The target was a PHD-type domain-containing protein from Spiruromorpha, possibly a single domain of it, with the sequence: MLSCSNCNNVVHPDCAGLPEHVVKVAVNYRWNCIECKKCTICEKPDNEDAMMFCDRCDRGYHTFCVGLSSPPNGNWICSSFCADHSVIAMDNTCSA

The starting design was a minibinder of 81 residues: SPVFDELLKFIKSIPGIMSNDRRRALFLIYRYRKKFRRSRGSKEQKELMRRLLRMLKRVLRNYSSEIIKELERIIYSFINQ

Predicted complex (target, then binder):
């Protein structure tokens, strides 16, 4: 079960089209439901045909806000929160 | 309108749909349902549905023609009423 941080509605992941591994990440930040989704970069909800979603965290992004002309085929992982931190964290060096 | 419920049901039923494509299609359907509820007449509603069809075809462009034909059937069933 996910709760939208904007409208406070509770959403079943199946209704949102979210696999379980994404739900596990989405519960850890201020997640927005499909009706409240906006671009993480520009914070605008419009240009719906250019909106895509990170396959790890479900944050929304316009293609043009992340420098793409169209959504990529297959999985896409955002660089703001998911892709580069995962690689860096695998080295497991001291947090200093 | 029951056209949006039929679209949602169809999208959720597509075997092998990529997770991101499913989420993009559902996002468009929910956003257009909101626009449809705020519209002021049959002409605007039909134009919204034509635009939704174009957007869904782009999302699902790499899927079988049977999926595209079913999207067309559902939406044109509404438009041609």
């Amino acid at each position: 079960m996910l709760s939208c941080s904007n409208c406070n509605n509770v959403v079943h992941p199946d209704c949102a089209g979210l696999p379980e591994h994404v739900v596990k990440v989405a519960v850890n930040y201020r997640w927005n439901c499909i009706e409240c989704k906006k671009c993480t970069i520009c914070e605008k909800p419009d240009n719906e045909d250019a909106m895509m979603f990170c396959d790890r965290c479900d944050r929304g992004y316009h293609t043009f806000c992340v420098g793409l002309s169209s959504p990529p085929n297959g999985n896409w992982i955002c660089s703001s929160f998911c892709a580069d931190h995962s690689v860096i964290a695998m080295d497991n060096t001291c947090s200093a | 309108s029951p056209v949006f419920d039929e679209l949602l049901k169809f999208i959720k039923s597509i075997p092998g749909i990529m997770s991101n494509d499913r989420r993009r299609a559902l996002f468009l359907i929910y956003r257009y349902r909101k626009k449809f509820r705020r519209s002021r007449g049959s002409k605007e509603q039909k134009e919204l549905m034509r635009r939704l069809l174009r957007m869904l075809k782009r999302v699902l462009r790499n899927y079988s023609s049977e999926i595209i034909k079913e999207l067309e059937r559902i939406i044109y069933s509404f438009i041609n009423q």

The site combined nonpolar surface, including target I34, M51 and F53, with the acidic residues E48, D49, D55 and D58. The binder met it mainly through helix 2, with additional contacts from a loop and helix 3. All structures and outcomes described here were computed, and none was measured in an experiment. Each variant was made from, and compared with, the best design up to that point, called the template.

## Variant 1: positions 12 and 27

Together, K12->H and F27->Y left predicted affinity essentially unchanged. In binder helix 1, histidine grazed target C15 as lysine had. In helix 2, tyrosine retained the phenylalanine's packing against target I34, K37, E48, M51 and F53 and added a hydrogen bond to the P45 backbone. The pair brought no net benefit, and the starting design remained the template.

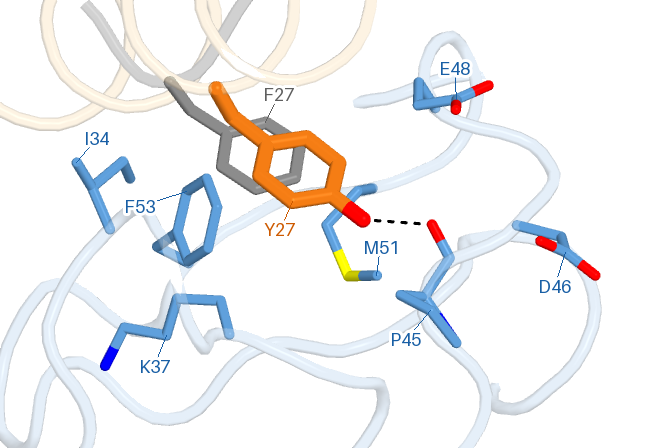
F27->Y beside target I34, P45, M51 and F53, with the old side chain in gray, the new one in orange and target residues in blue. Dashes in these pictures mark polar contacts in a single prediction; a bond that most other predictions lack is treated as absent in the text.

## Variant 2: positions 12, 18 and 27

The combination of K12->R, M18->S and F27->Y scored level with the template. Binder R12 formed a hydrogen bond to the backbone of target C15, and Y27 again bonded to target P45. The short serine in the binder's loop, however, lost methionine's contact with target G74. These changes may have offset one another, or each may have mattered little. None was retained.

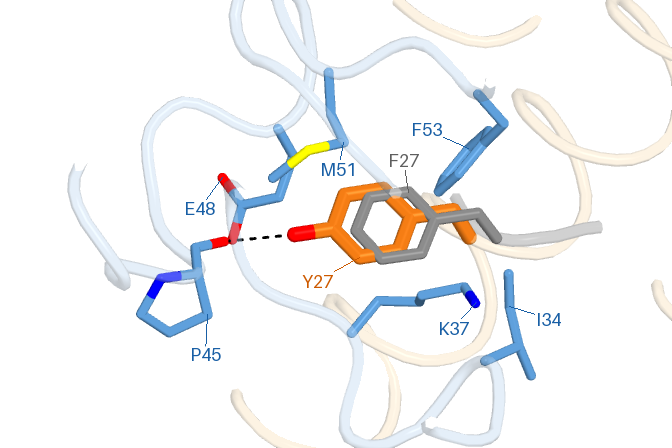
F27->Y with target I34, K37, P45, E48, M51 and F53.

## Variant 3: position 51

R51->K made no appreciable difference to predicted binding. This mutation in binder helix 3 preserved the positive charge, and neither side chain made lasting contact with the target. A hydrogen bond appeared elsewhere, between binder R22 and the backbone of target G17, but the template stood.

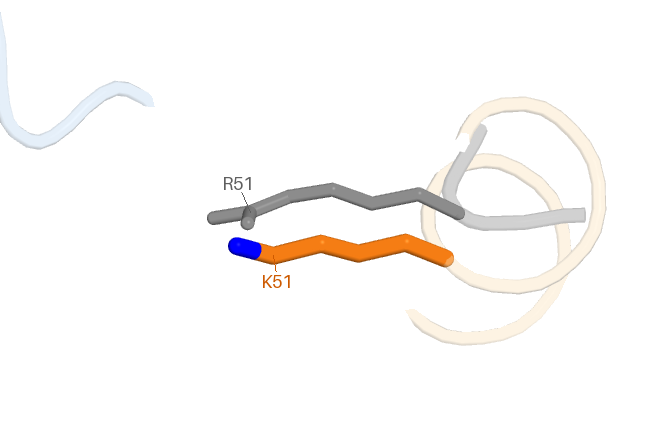
R51->K, with no target residue near enough to be drawn.

## Variant 4: position 27

F27->G produced a poorer predicted binder and was discarded. The ring had packed against five-residue-spanning surface no longer reached by glycine, which kept only a faint contact with target I34. The salt bridge between binder R31 and target E48 also disappeared. The ring therefore seemed to fill the center of the site and support its neighbors, although glycine may also have loosened the helix.

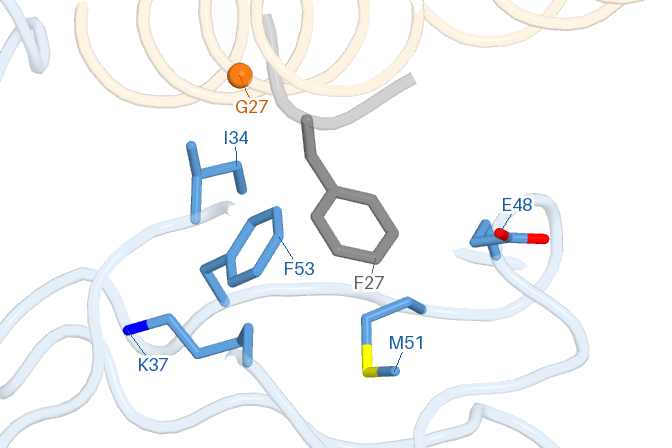
F27->G opposite target I34, K37, E48, M51 and F53.

## Variant 5: positions 23, 24 and 58

With R23->M, R24->A and R58->K, predicted affinity held steady. In helix 2, binder R23 had formed salt bridges with target D55 and D58 and a hydrogen bond to the C54 backbone. Methionine gave these up and packed against target L18 and F53. Binder A24 still touched target F53 but no longer reached M52 or P71, while binder K58 preserved the salt bridge to target D49.

Elsewhere, binder N20 gained a hydrogen bond to the backbone of target G74. The new contacts may have compensated for those lost, and the helix 2 arginines involved appeared replaceable in this combination. The template was kept.

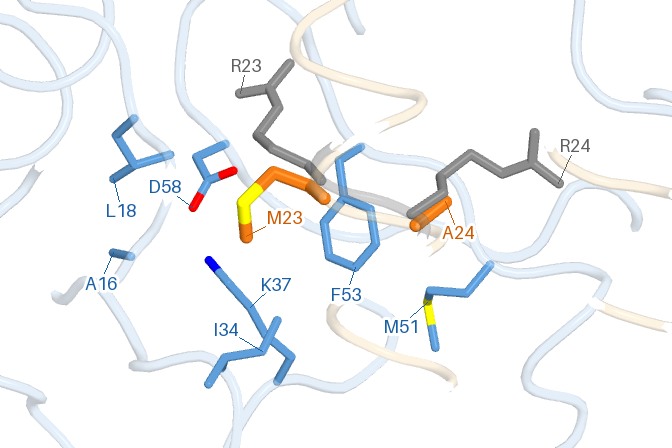
R23->M and R24->A near target L18, M51, F53 and D58.

## Variant 6: position 26

L26->M was neutral by the score. The leucine, in binder helix 2, only brushed target A16 and I34, whereas the more flexible methionine settled against A16. This modest contact at the edge of the site apparently added little, and it was not adopted.

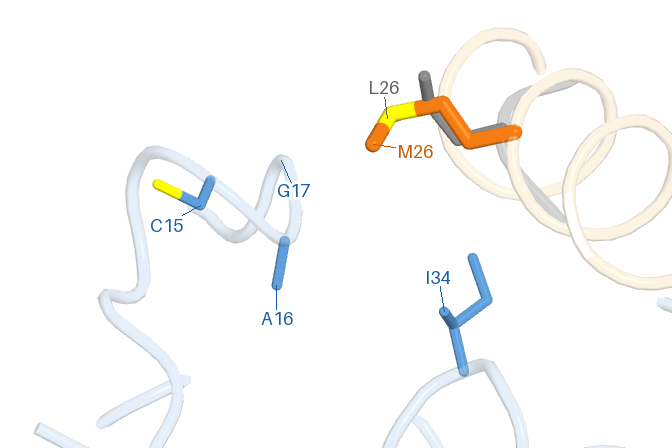
L26->M beside target C15, A16, G17 and I34.

## Variant 7: position 26

After L26->I, the modelled complex was about as stable as before. The branched isoleucine kept only a glancing contact with target I34. Binder position 26 thus seemed indifferent among these similarly sized nonpolar side chains, and leucine stayed in the template.

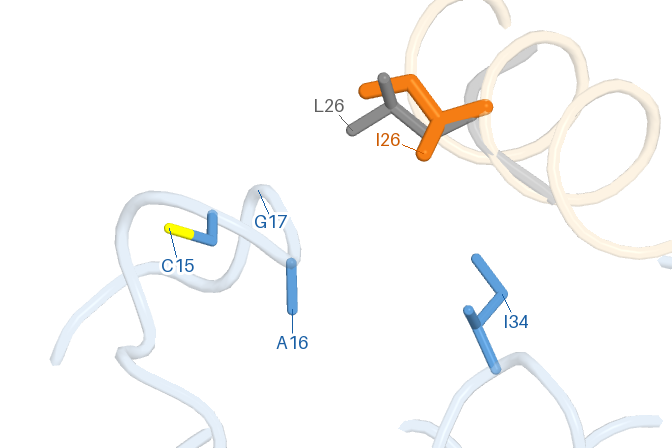
L26->I beside target C15, A16, G17 and I34.

## Variant 8: position 18

M18->F was neither superior nor inferior by the score. The aromatic ring in the binder's loop lay against target G74, just as methionine had. Meanwhile, binder R23 lost its salt bridge to target D55, gained a hydrogen bond to the A16 backbone and approached the like charge of K37. The rearrangement yielded no net advantage, and the mutation was dropped.

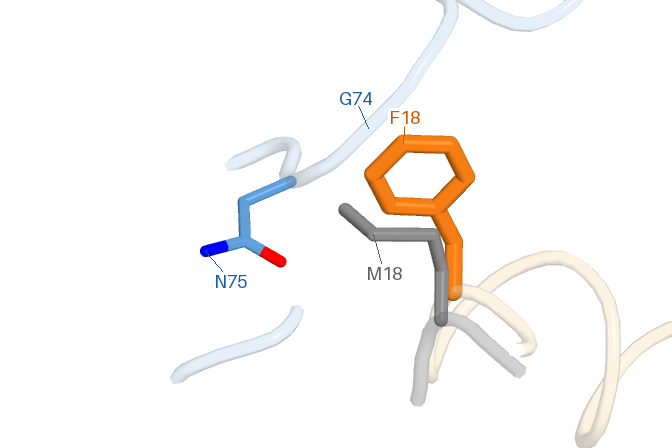
M18->F next to target G74 and N75.

## Variant 9: position 28

L28->M was predicted to stabilize the complex. Leucine in binder helix 2 had packed against target E48 alone, while the longer, unbranched methionine reached both E48 and D49. Binder R24 also gained hydrogen bonds to the backbone of target D49 and M51, and binder M55 came to rest against E48. Methionine probably fitted this short acidic helix more closely, letting neighboring side chains engage. This variant became the template.

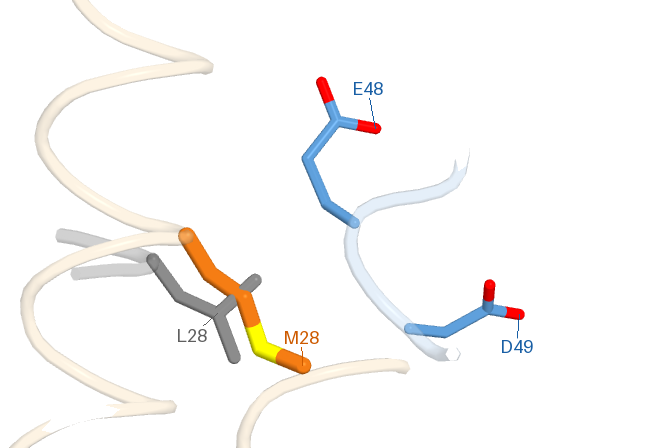
L28->M against target E48 and D49.

## Variant 10: positions 27 and 32

Pairing F27->Y with Y32->F gave a predicted binder comparable to the new template. Binder Y27 once more preserved the ring's packing and bonded to the backbone of target P45. Farther along helix 2, position 32 made only marginal contact with target E48, with or without its hydroxyl. Neither mutation was carried forward.

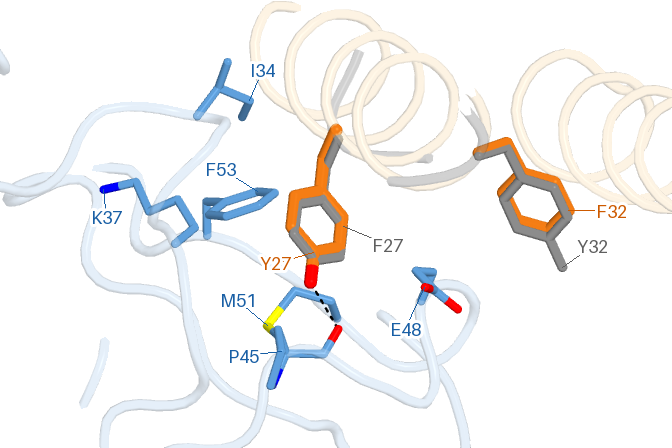
F27->Y and Y32->F, with target I34, P45, E48, M51 and F53.

## Variant 11: positions 23, 26 and 35

Predicted affinity fell sharply when R23->A, L26->P and K35->F were combined. The variant could not be placed reliably on the target, so its contacts were unknown. In the template, binder R23 had formed a salt bridge with target D58 and packed against L18 and F53, binder L26 had skimmed target I34, and binder K35 had paired with target E48.

The mutations removed both positive charges and put proline, which lacks a backbone amide hydrogen, inside the main binding helix. Any of these changes could have contributed, and the variant was rejected.

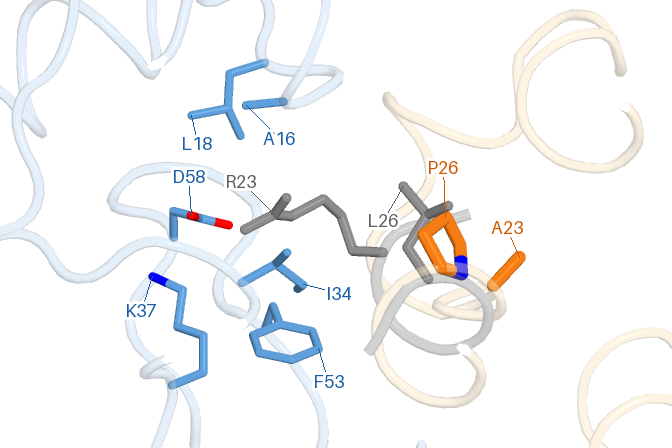
R23->A and L26->P, with the variant laid onto the earlier design's pose near target A16, L18, I34, F53 and D58.

## Variant 12: position 12

On its own, K12->R had no evident effect on predicted affinity. Lysine had no persistent target contact in this template, and arginine only just reached target C15. Binder R23 regained its hydrogen bond to the backbone of target C54, but helix 1 appeared peripheral to the interface, and lysine was retained.

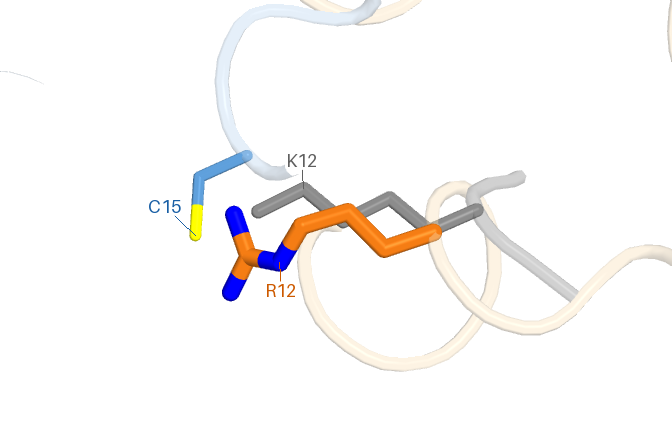
K12->R near target C15.

## Variant 13: position 31

R31->L was markedly inferior by the score. The arginine in binder helix 2 had packed against target P45 and E48, donated a hydrogen bond to the P45 backbone and formed a salt bridge with E48. Leucine, shorter and uncharged, kept only the packing against E48. Binder M55 also lost contact with that glutamate, and a renewed bond from binder R23 to target C54 did not make up the difference. The position evidently needed reach and polar interactions, so R31 stayed.

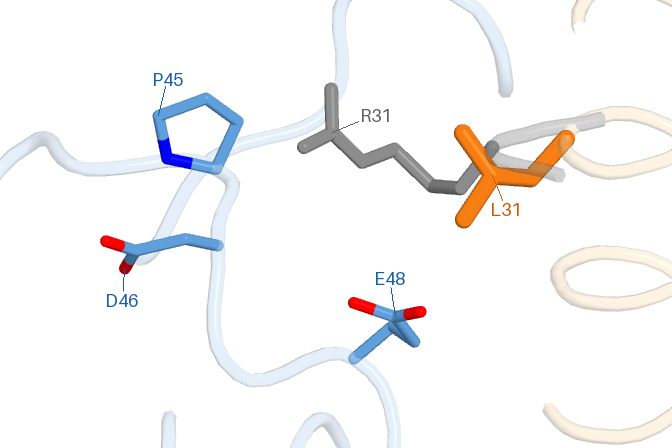
R31->L facing target P45, D46 and E48.

## Variant 14: position 35

K35->A was predicted to destabilize the complex severely. Binder K35, one helical turn beyond R31, had also formed a salt bridge with target E48, whereas alanine made no stable target contact. Binder M55 again lost its packing against E48. This suggested that the glutamate was best held by both basic side chains, and that losing K35 may have contributed to the result for variant 11. The template was unchanged.

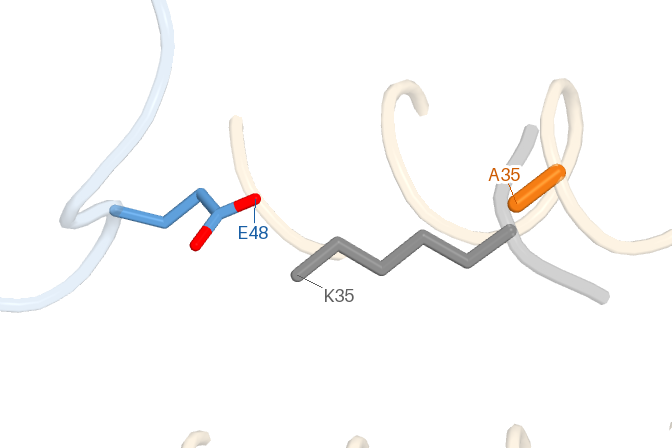
K35->A opposite target E48.

## Variant 15: positions 26, 27 and 58

Predicted affinity rose with L26->Y, F27->Y and R58->P. Binder Y26 lightly touched target C15 and A16 as well as I34, and Y27 added its usual hydrogen bond to the target P45 backbone. In helix 3, binder R58 had by then only a tenuous contact with target D49, and proline had none. Binder R22 gained a hydrogen bond to the backbone of target G17.

Broader aromatic coverage may have helped, but F27->Y had appeared in neutral variants before, and no single mutation could be credited. All three entered the template.

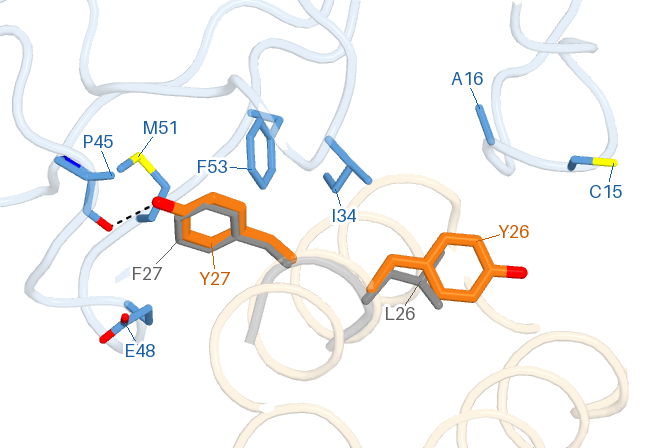
L26->Y and F27->Y with target C15, A16, I34, P45, M51 and F53.

## Variant 16: positions 5 and 22

D5->P together with R22->M gave a better predicted binder. Position 5, in binder helix 1, stayed clear of the target in both forms. In helix 2, methionine gave up arginine's packing and hydrogen bond with target G17, barely reaching it, and binder S19 bonded to that backbone instead.

Binder R23 exchanged its hydrogen bond to target A16 for one to C54, recovered the salt bridge with D55 and moved away from K37. This more favorable electrostatic setting could explain the gain, although the two mutations were not separated. Both were kept.

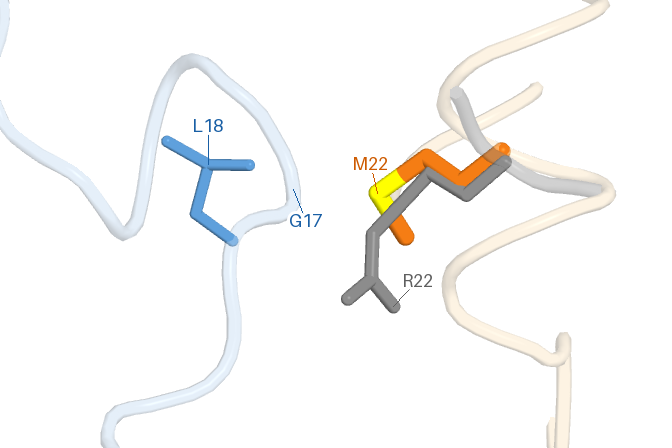
R22->M beside target G17 and L18.

## The final design and the target's preferences

Variant 16 was the best design overall, carrying D5->P, R22->M, L26->Y, F27->Y, L28->M and R58->P. It was far superior to the starting design by the score, and its interface was predicted with confidence.

Its sequence was: SPVFPELLKFIKSIPGIMSNDMRRAYYMIYRYRKKFRRSRGSKEQKELMRRLLRMLKPVLRNYSSEIIKELERIIYSFINQ

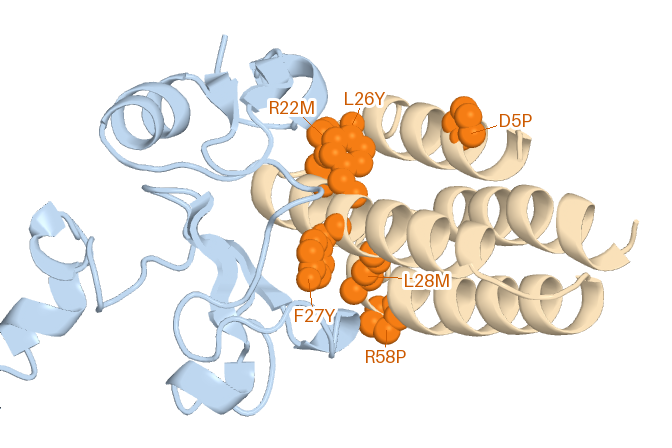
The whole final complex, with the target in pale blue, the binder in pale orange and side chains that differ from the start as orange spheres.

The predictions favored an interface carried by binder helix 2. Long, positively charged side chains at positions 31 and 35 held target E48, with R31 also bonding to the P45 backbone. Position 27 called for an aromatic ring, phenylalanine or tyrosine, over target I34, M51 and F53. At position 28, methionine was preferred to leucine against target E48 and D49.

Binder R23 and R24 extended the interface along the target strand around F53, although they could be replaced in one combination. Binder positions 12, 18 and 51 accepted the substitutions tried, and position 26 accommodated several nonpolar or aromatic side chains. The predictions argued against removing the ring at position 27 or either charge facing target E48. Proline within helix 2 also warranted caution, although it was never tried alone, and prolines at binder positions 5 and 58 were compatible with improved predicted binding.